The target is an RNA-binding S4 domain-containing protein from Pseudomonadota: MRLDRFLCCARIVKTRGQAQDMAESGHVRIDGRAVNKAATPVRIGCVIAFATPGGYVRALRIAALPVRRGPSEEARACYDELIENARAPAPSVDAASARA

The starting binder is an antibody Fv: VH: QVQLVQSGAEVKKPGSSVKVSCKASGGTFNFFQISWVRQAPGQGLEYLGYIQIPDGITRYNQKFKGRVTITADKSTSTAYMELSSLRSEDTAVYYCARIRFITLNSRDGPYWGQGTMVTVSS VL: DVVMTQSPLSLPVTLGQPASISCRSSQSLLVFLGINLLYWFQQRPGQSPRRLIYKASDRDSGVPDRFSGSGSGTDFTLKISRVEAEDVGVYYCMQDRTTIVTFGQGTKLEIK

Computed backbone of the complex, before any changes:
């Protein structure tokens, strides 16, 4: 599956354009290696790591490959969050679903 | 500080089930995730699985293949692990723990429950 | 599966002397710059385990600075600069690269 498609379908970013920009930024790592192509393949078991705009690192282990950009619960089932960020907002029913 | 307090020791017969509770006290139950780990007498540590507390997502060690069920109740700040179809080799101390994280600027450190001895014997 | 291999499995040490425990992973645990998904735990006799080290080298709060972790990728080391009587117990490495973590076999540290 393409990295940019995963980022969008798993609700890591809001739009396909944002996913492409992020994937091409040079600031995303897959299994520890920097990548810069939106089409970089990802698979179950890959770890995608990147710095957020707030300067915190996220590391996501892929657990399933989404076939579509579905609701937030479907998206979150596709990966495990490996880094706990103390500044991350407390999840709420509407916040987590709406803002991915 | 935050403590994980587990339910008491249990003696079970083969083929039955056990449900161990894990209550967080002295802080919030808004942990990123709670893990379950067991240790047979004189043996090393074995991972059972975890639950992501915010959304209830669970992942299980396939070795246990459907015998393990992990749940949480945010209203009581309690996680649960149920192991079914018990065998004598399931005799172990069962721990809940907050251990799988790389904390950036976190106030909360790692915690282990005190352990729950589960003995399976005829 | 990621296999974690500890050496030695039994480590008798004279009080006040250094100790070193090796942990090898069957695959790389490095996921980002300076971030290895490798942890060290101490279990004193009759007690629950306690996390000592995360990210291969970072001490948790309240862990004495005589404990240090090092390594990257597949080879990792826990060192105790001067062993104290309270350090008796079993030490485990753990990897968090996979959905289900795995532990090393444990290293039993004893005062001889």
């Amino acid at each position: 599956m393409r990295l940019d498609r995963f980022l969008c379908c798993a609700r890591i970013v809001k739009t396909r354009g944002q996913a492409q920009d992020m994937a091409e930024s040079g600031h995303v790592r897959i299994d520890g290696r920097a990548v810069n192509k939106a089409a970089t393949p990802v698979r179950i078991g890959c770890v995608i790591a990147f710095a957020t705009p707030g300067g915190y690192v996220r590391a996501l282990r892929i657990a399933a490959l989404p076939v579509r950009r579905g609701p937030s619960e479907e998206a979150r089932a596709c990966y495990d969050e490996l880094i706990e960020n103390a500044r991350a907002p407390a999840p709420s029913v509407d916040a987590a679903s709406a803002r991915a | 500080q935050v403590q994980l307090v587990q339910s008491g020791a249990e003696v079970k017969k083969p083929g039955s089930s056990v449900k161990v509770s894990c209550k967080a006290s002295g802080g919030t139950f808004n942990f990123f995730q709670i893990s379950w780990v067991r240790q047979a007498p004189g043996q090393g540590l074995e991972y059972l699985g975890y639950i992501q507390i915010p959304d209830g997502i669970t992942r299980y060690n396939q070795k246990f293949k459907g015998r393990v069920t992990i749940t949480a109740d945010k209203s009581t700040s309690t996680a649960y692990m149920e192991l079914s179809s018990l065998r004598s080799e399931d005799t172990a101390v069962y721990y809940c723990a907050r251990i799988r994280f790389i904390t950036l600027n976190s106030r909360d450190g790692p915690y282990w429950g005190q352990g729950t001895m589960v003995t399976v014997s005829s | 599966d990621v296999v974690m291999t500890q050496s030695p499995l039994s480590l008798p040490v004279t009080l006040g002397q250094p100790a070193s425990i090796s942990c090898r992973s069957s695959q790389s645990l490095l996921v980002f710059l300076g971030i290895n998904l490798l942890y060290w735990f101490q279990q004193r006799p009759g007690q629950s385990p306690r996390r000592l080290i995360y990210k291969a080298s970072d001490r948790d709060s309240g862990v004495p600075d005589r404990f240090s972790g090092s390594g990257s990728g597949t080879d990792f080391t826990l060192k105790i600069s001067r062993v104290e009587a309270e350090d008796v117990g079993v030490y485990y490495c753990m990897q968090d690269r996979t959905t289900i973590v795995t532990f090393g076999q444990g290293t039993k540290l004893e005062i001889k």

Numbering is sequential along each chain. Binder residues are marked heavy or light, and all others belong to the target. Every structure here is a model, and every binding effect is predicted rather than measured.

The site is mostly strands, edged by loops and a little helix. Light Val31, Phe32 and Ile35 cover a hydrophobic patch of target Val47, Ala49, Phe50 and Val57, while CDR-L3 hydrogen-bonds to Arg61 and forms a salt bridge with Asp31. The heavy chain reaches Tyr56, Arg76, Asp80, Ile83 and Glu84.

## Round 1: Three aromatic side chains

Looking at heavy Gln52Tyr, heavy Ile102Trp and light Leu30Phe, the predicted effect on binding is unfavorable. Heavy Ile102 normally lies against Ile83 and pairs its backbone with Glu84, while the other two positions only graze the target. Tryptophan may be too bulky there, but the variant cannot be placed reliably enough to tell. The start remains the working design.

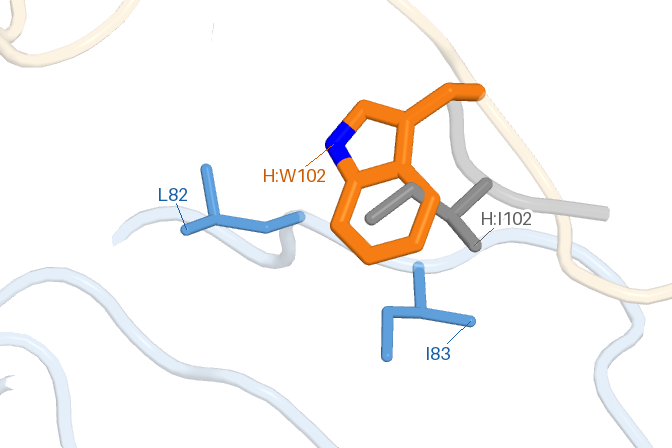
Heavy Ile102Trp near target Leu82 and Ile83, with the old side chain gray, the new one orange and target residues blue. The close-ups each come from a single predicted structure, whose polar contacts are dashed; a bond that most other predictions lack is treated as absent in the text.

## Round 2: CDR-H1 and light 30

The variant with heavy Phe31Asn, heavy Phe32Tyr and light Leu30Gly is modelled as a far weaker binder. Neither phenylalanine holds a steady contact, and light Leu30 just brushes target Asp31 and Gly32. The new pose is uncertain, and the old contacts do not explain the loss. Nothing carries forward.

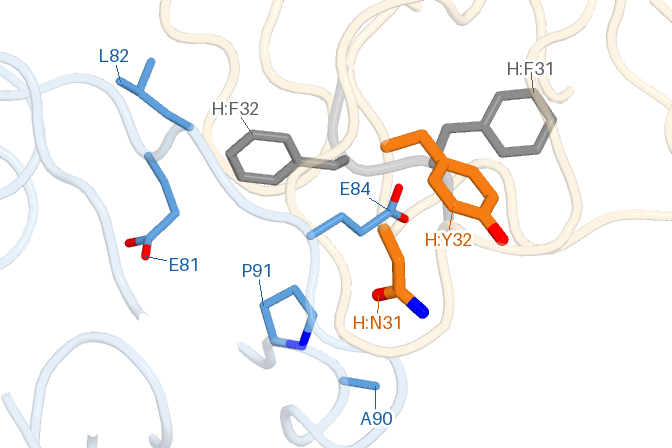
Heavy Phe31Asn and Phe32Tyr, overlaid on the earlier pose, with target Glu81, Leu82 and Glu84.

## Round 3: Both positions 32 and light 97

The thing to know about heavy Phe32Tyr, light Phe32Arg and light Arg97His is that together they greatly weaken the predicted interaction. Light Phe32 ordinarily nestles among target Arg29, Ala49, Phe50 and Val57, so arginine would bring charge onto a greasy surface beside another positive residue. Histidine probably also gives up the salt bridge from light Arg97 to Asp31. No dependable pose emerges to check either idea, and the set is dropped.

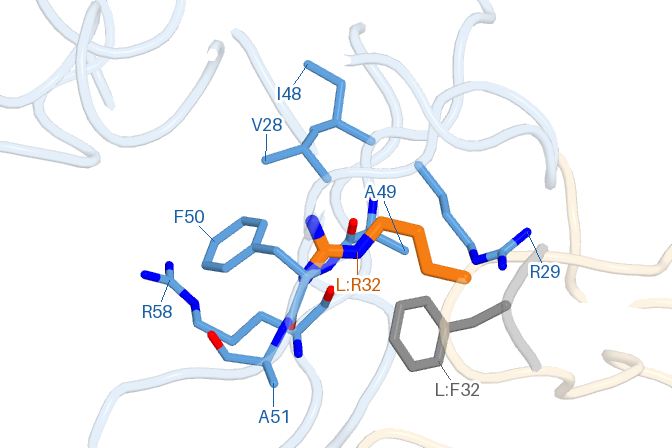
Light Phe32Arg, overlaid on the earlier pose, with target Arg29, Ala49 and Phe50.

## Round 4: Two added hydroxyls

If you make heavy Phe32Tyr and heavy Phe101Tyr, predicted binding goes down sharply. Of the original rings, only heavy Phe101 even skims the target, at Leu82 and Glu84. The variant has no settled placement, and such faint contacts leave the drop unexplained. Both phenylalanines stay.

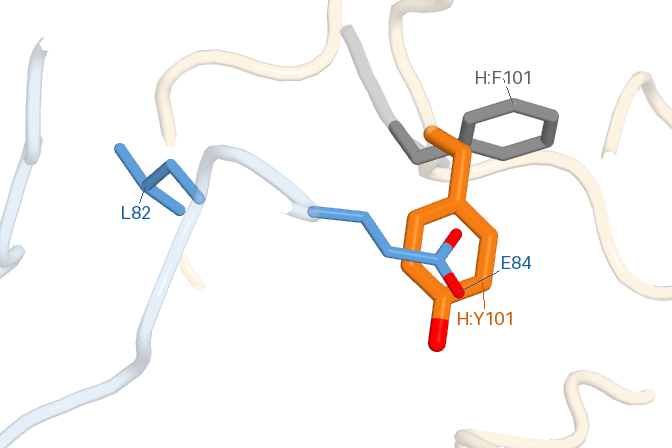
Heavy Phe101Tyr, overlaid on the earlier pose, with target Leu82 and Glu84.

## Round 5: Heavy 106 and light 31

For heavy Ser106Ala with light Val31Pro, the computed verdict is strongly unfavorable. The serine has no lasting target contact, whereas light Val31 rests on Val47. Proline restricts the backbone and removes its amide hydrogen, so it may distort CDR-L1, though the new geometry is unresolved. The working design is unchanged.

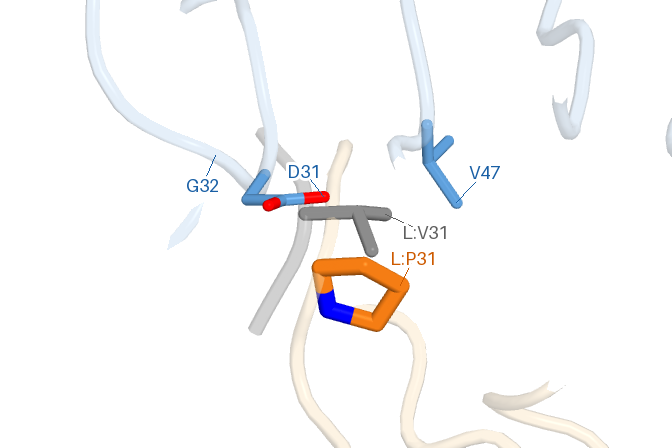
Light Val31Pro with target Asp31, Gly32 and Val47.

## Round 6: Heavy 98 and 102

Modelled with the target, the heavy Arg98Leu and Ile102Met variant seems a much weaker binder. Leucine cannot reproduce the salt bridge from heavy Arg98 to Glu84, and flexible methionine may fit Ile83 less well than isoleucine. Without a trustworthy pose, both remain inferences. Neither substitution is kept.

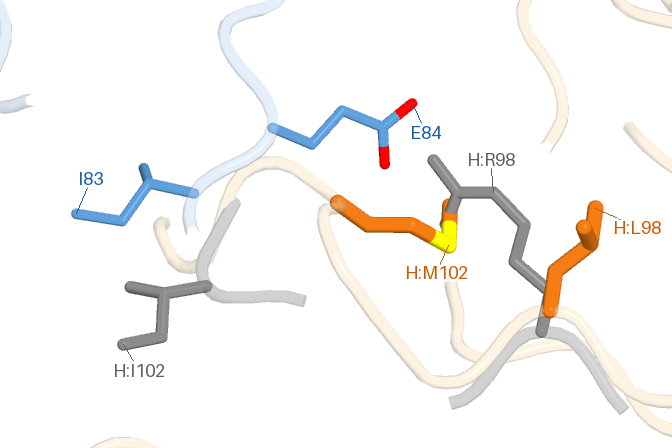
Heavy Ile102Met and Arg98Leu, overlaid on the earlier pose, with target Ile83 and Glu84.

## Round 7: Heavy 31, 102 and 105

The point about heavy Phe31Leu, Ile102Leu and Asn105Trp is that they are expected to weaken the interaction severely. Among the original residues, only heavy Ile102 steadily engages the target. Moving its branch point could disturb packing against Ile83, but the modelled complex is too uncertain to separate that from the added tryptophan. All three are discarded.

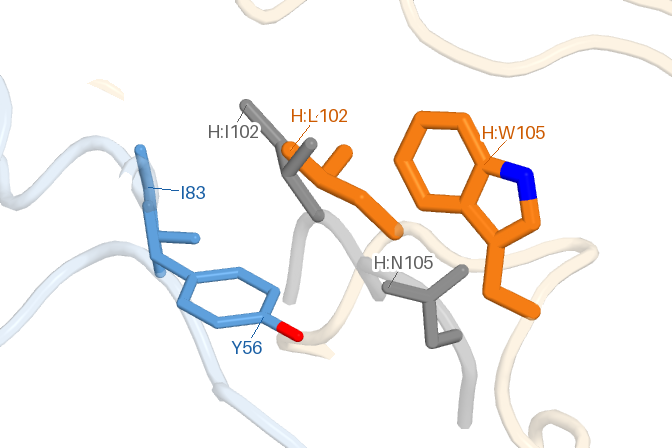
Heavy Ile102Leu and Asn105Trp, overlaid on the earlier pose, with target Tyr56 and Ile83.

## Round 8: Both positions 33 and heavy 106

Make heavy Gln33Val, heavy Ser106Phe and light Leu33Trp, and computed binding falls a long way. Light Leu33 leans on Arg29, while the two heavy residues have no consistent target partner. An indole might crowd that arginine, although no reliable structure shows it. The working design stands.

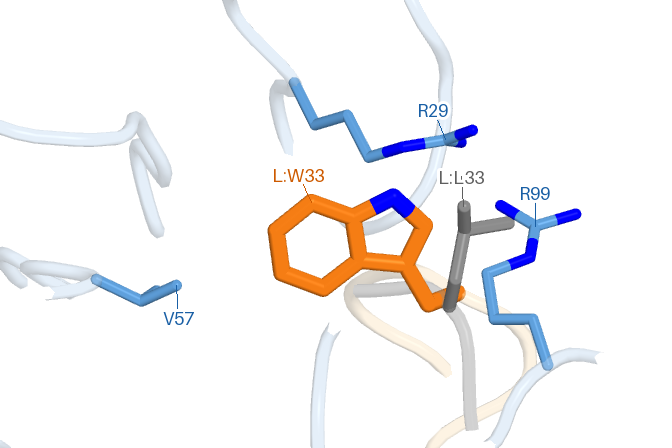
Light Leu33Trp with target Arg29, Val57 and Arg99.

## Round 9: Two isoleucines

Looking at light Leu33Ile and Thr99Ile, the predicted verdict is heavily unfavorable. Isoleucine lacks the hydroxyl with which light Thr99 hydrogen-bonds to Arg61, and at light 33 it reshapes the surface offered to Arg29. Either could matter, but the variant's placement is doubtful. The pair is set aside.

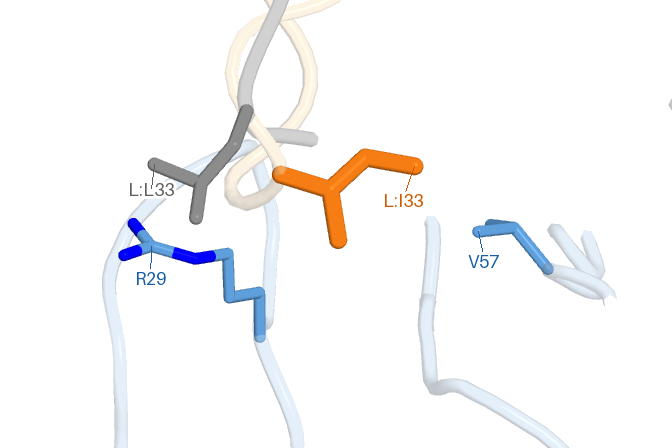
Light Leu33Ile, overlaid on the earlier pose, with target Arg29 and Val57.

## Round 10: Heavy 31 and light 99

The heavy Phe31Asn and light Thr99Phe variant, modelled in complex, is seemingly a stronger binder. Light 99 trades its hydrogen bond to Arg61 for packing across Ile44, Gly45, Arg61 and Ala63. The pose shifts, and heavy Arg59 gains a hydrogen bond to the Ala63 backbone.

A broad ring may repay the lost polar contact in a way isoleucine cannot. Heavy 31 still makes no steady contact, so the ring is the likelier cause, though it is not tested alone. Both substitutions enter the working design.

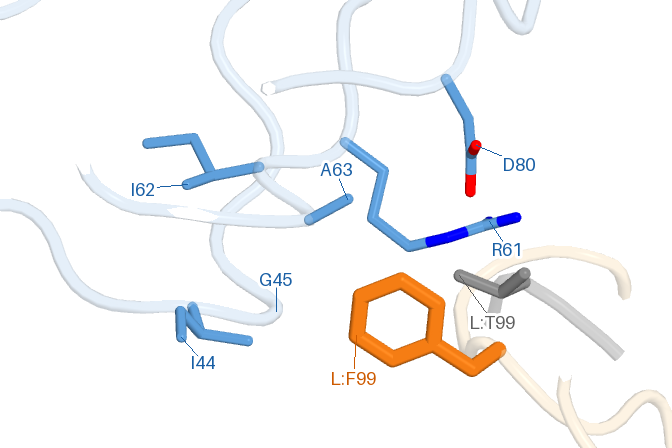
Light Thr99Phe with target Ile44, Gly45, Arg61 and Ala63.

## Round 11: Heavy 32 and light 31

The thing to know about heavy Phe32Tyr with light Val31Ile is that the pair markedly weakens the computed interaction. Light 31 stays on Val47, heavy 32 remains without a steady partner, and heavy Phe101 even gains packing against Glu81 and Leu82. These contacts do not account for the result. Neither substitution is adopted here.

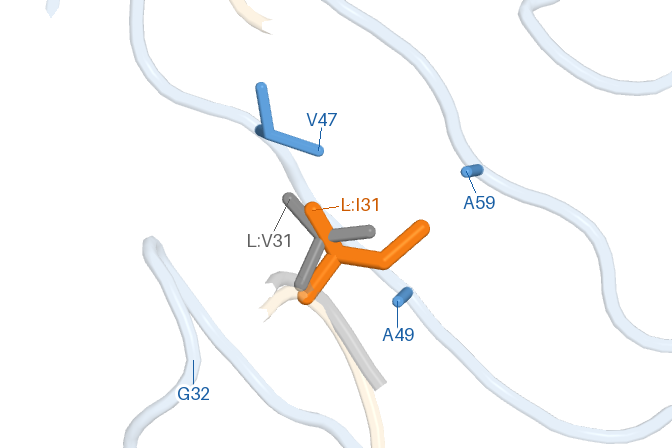
Light Val31Ile with target Val47, Ala49 and Ala59.

## Round 12: Light 31 and 97

If you make light Val31Ile and Arg97Thr, predicted binding drops steeply. Light 31 again holds Val47, but light 97 loses its salt bridge to Asp31 and its packing on Val47, leaving threonine scarcely in reach of the target. The binder shifts, parting light Ile35 from Ile83, while heavy Arg98 gains a salt bridge to Glu84. Losing the long, charged side chain plausibly outweighs that gain. The pair is dropped.

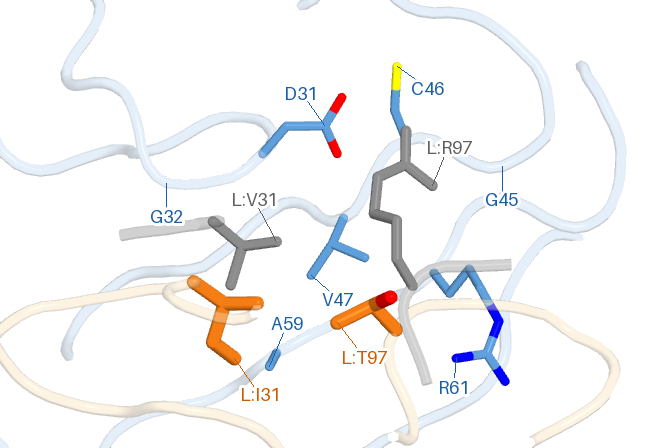
Light Val31Ile and Arg97Thr with target Asp31, Gly45, Val47 and Arg61.

## Round 13: Heavy 54 and CDR-L1

Taking heavy Pro54Leu, light Val31Ile and light Leu33Pro together, the predicted binding verdict is strongly favorable. Yet the partners are unchanged: light 31 meets Val47, light 33 meets Arg29, and heavy 54 has no stable contact.

Perhaps adding one proline steadies CDR-L1, or removing another relaxes CDR-H2, but the contacts cannot say. Light Val31Ile also appears in two much poorer variants, so it is unlikely to explain the gain alone. All three join the working design.

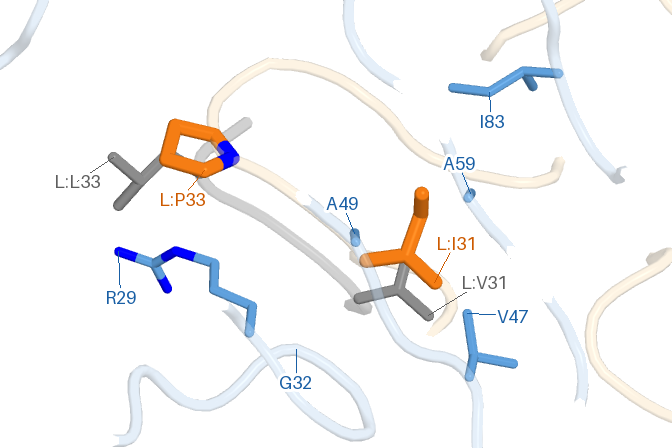
Light Val31Ile and Leu33Pro with target Arg29, Val47 and Ala49.

## Round 14: Light 37 and 99

The light Leu37Arg and Phe99Leu variant looks, as modelled, like a far weaker binder. Light Arg37 preserves packing on Leu82 and adds a hydrogen bond to its backbone. Light Leu99, however, keeps only Arg61, giving up Ile44, Gly45 and Ala63. The salt bridge from light Asp96 to Arg61 also goes, as does heavy Phe101's packing on Glu84. This fits a need for the ring's breadth, though the new arginine may share the blame. Neither is retained.

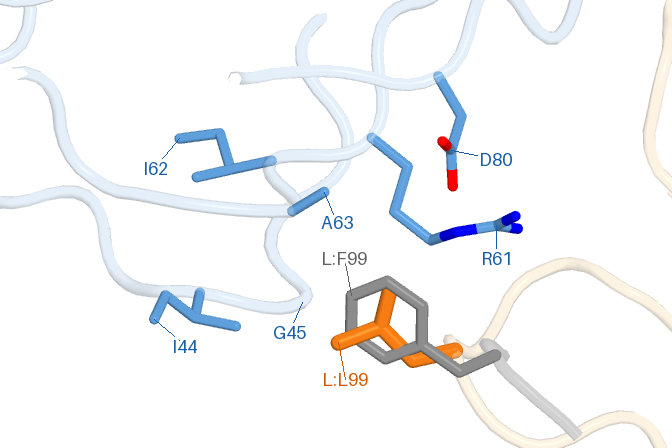
Light Phe99Leu with target Ile44, Gly45, Arg61 and Ala63.

## Round 15: Heavy 101, light 33 and light 97

What to know about heavy Phe101Tyr, light Pro33Glu and light Arg97Val is that they weaken the predicted interaction. Heavy 101 still lies against Glu84, and light Glu33 replaces packing on Arg29 with a salt bridge. Light Val97 keeps the backbone hydrogen bond to Arg61 but loses the bridge to Asp31. The new ion pair apparently does not make up for the accompanying changes, and the working design stays as it is.

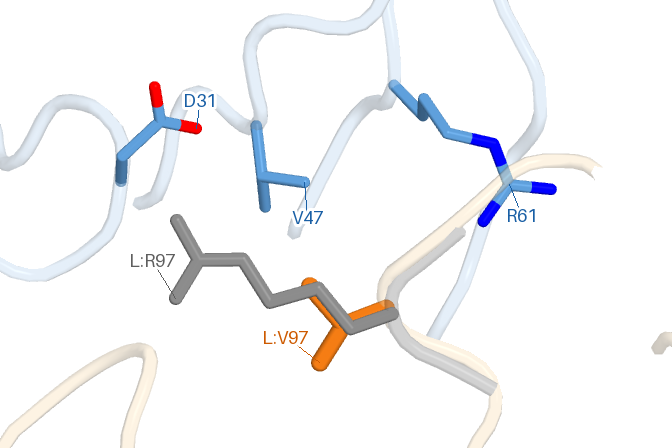
Light Arg97Val with target Asp31, Val47 and Arg61.

## The resulting design

The best design overall carries heavy Phe31Asn and Pro54Leu with light Val31Ile, Leu33Pro and Thr99Phe. It is predicted to bind far better than the start, with a confidently modelled interface.

Its sequence is: VH: QVQLVQSGAEVKKPGSSVKVSCKASGGTFNNFQISWVRQAPGQGLEYLGYIQILDGITRYNQKFKGRVTITADKSTSTAYMELSSLRSEDTAVYYCARIRFITLNSRDGPYWGQGTMVTVSS VL: DVVMTQSPLSLPVTLGQPASISCRSSQSLLIFPGINLLYWFQQRPGQSPRRLIYKASDRDSGVPDRFSGSGSGTDFTLKISRVEAEDVGVYYCMQDRTFIVTFGQGTKLEIK

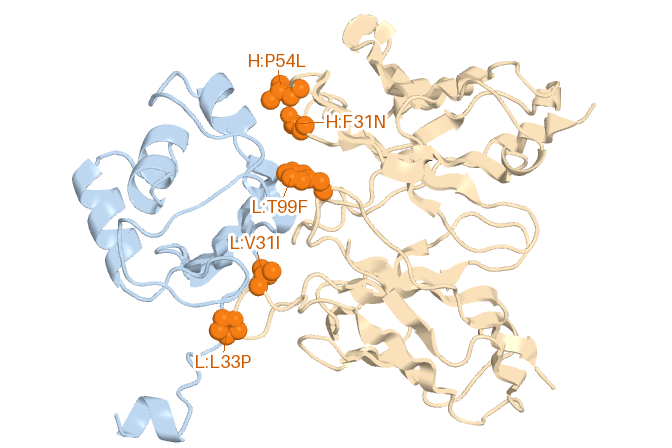
The whole final complex, with the target pale blue, the binder pale orange and side chains that differ from the start as orange spheres.

## What this target wants

The predictions favor an interface carried largely by the light chain. In CDR-L3, that means a broad aromatic ring at light 99 over Ile44, Gly45, Arg61 and Ala63, a long positive side chain at light 97 for Asp31, and an acid at light 96 for Arg61, which the loop's backbone also hydrogen-bonds. In CDR-L1, they favor nonpolar residues: light Ile31 on Val47, light Phe32 across the hydrophobic patch, light Pro33 against Arg29, light Ile35 on Val57 and light Leu37 on Leu82. Support comes from heavy Gln33 and Arg59, hydrogen-bonded to target Asp80 and Ala63, and from heavy Phe101 and Leu104, resting on target Glu84 and Tyr56.

The predictions disfavor variants that shorten light Arg97, put an aliphatic residue at light 99, or place arginine at light 32 or proline at light 31. The same holds for those replacing heavy Ile102 or carrying tyrosine at heavy 32 or 101. Every substitution comes with others, so these preferences are inferred from combinations.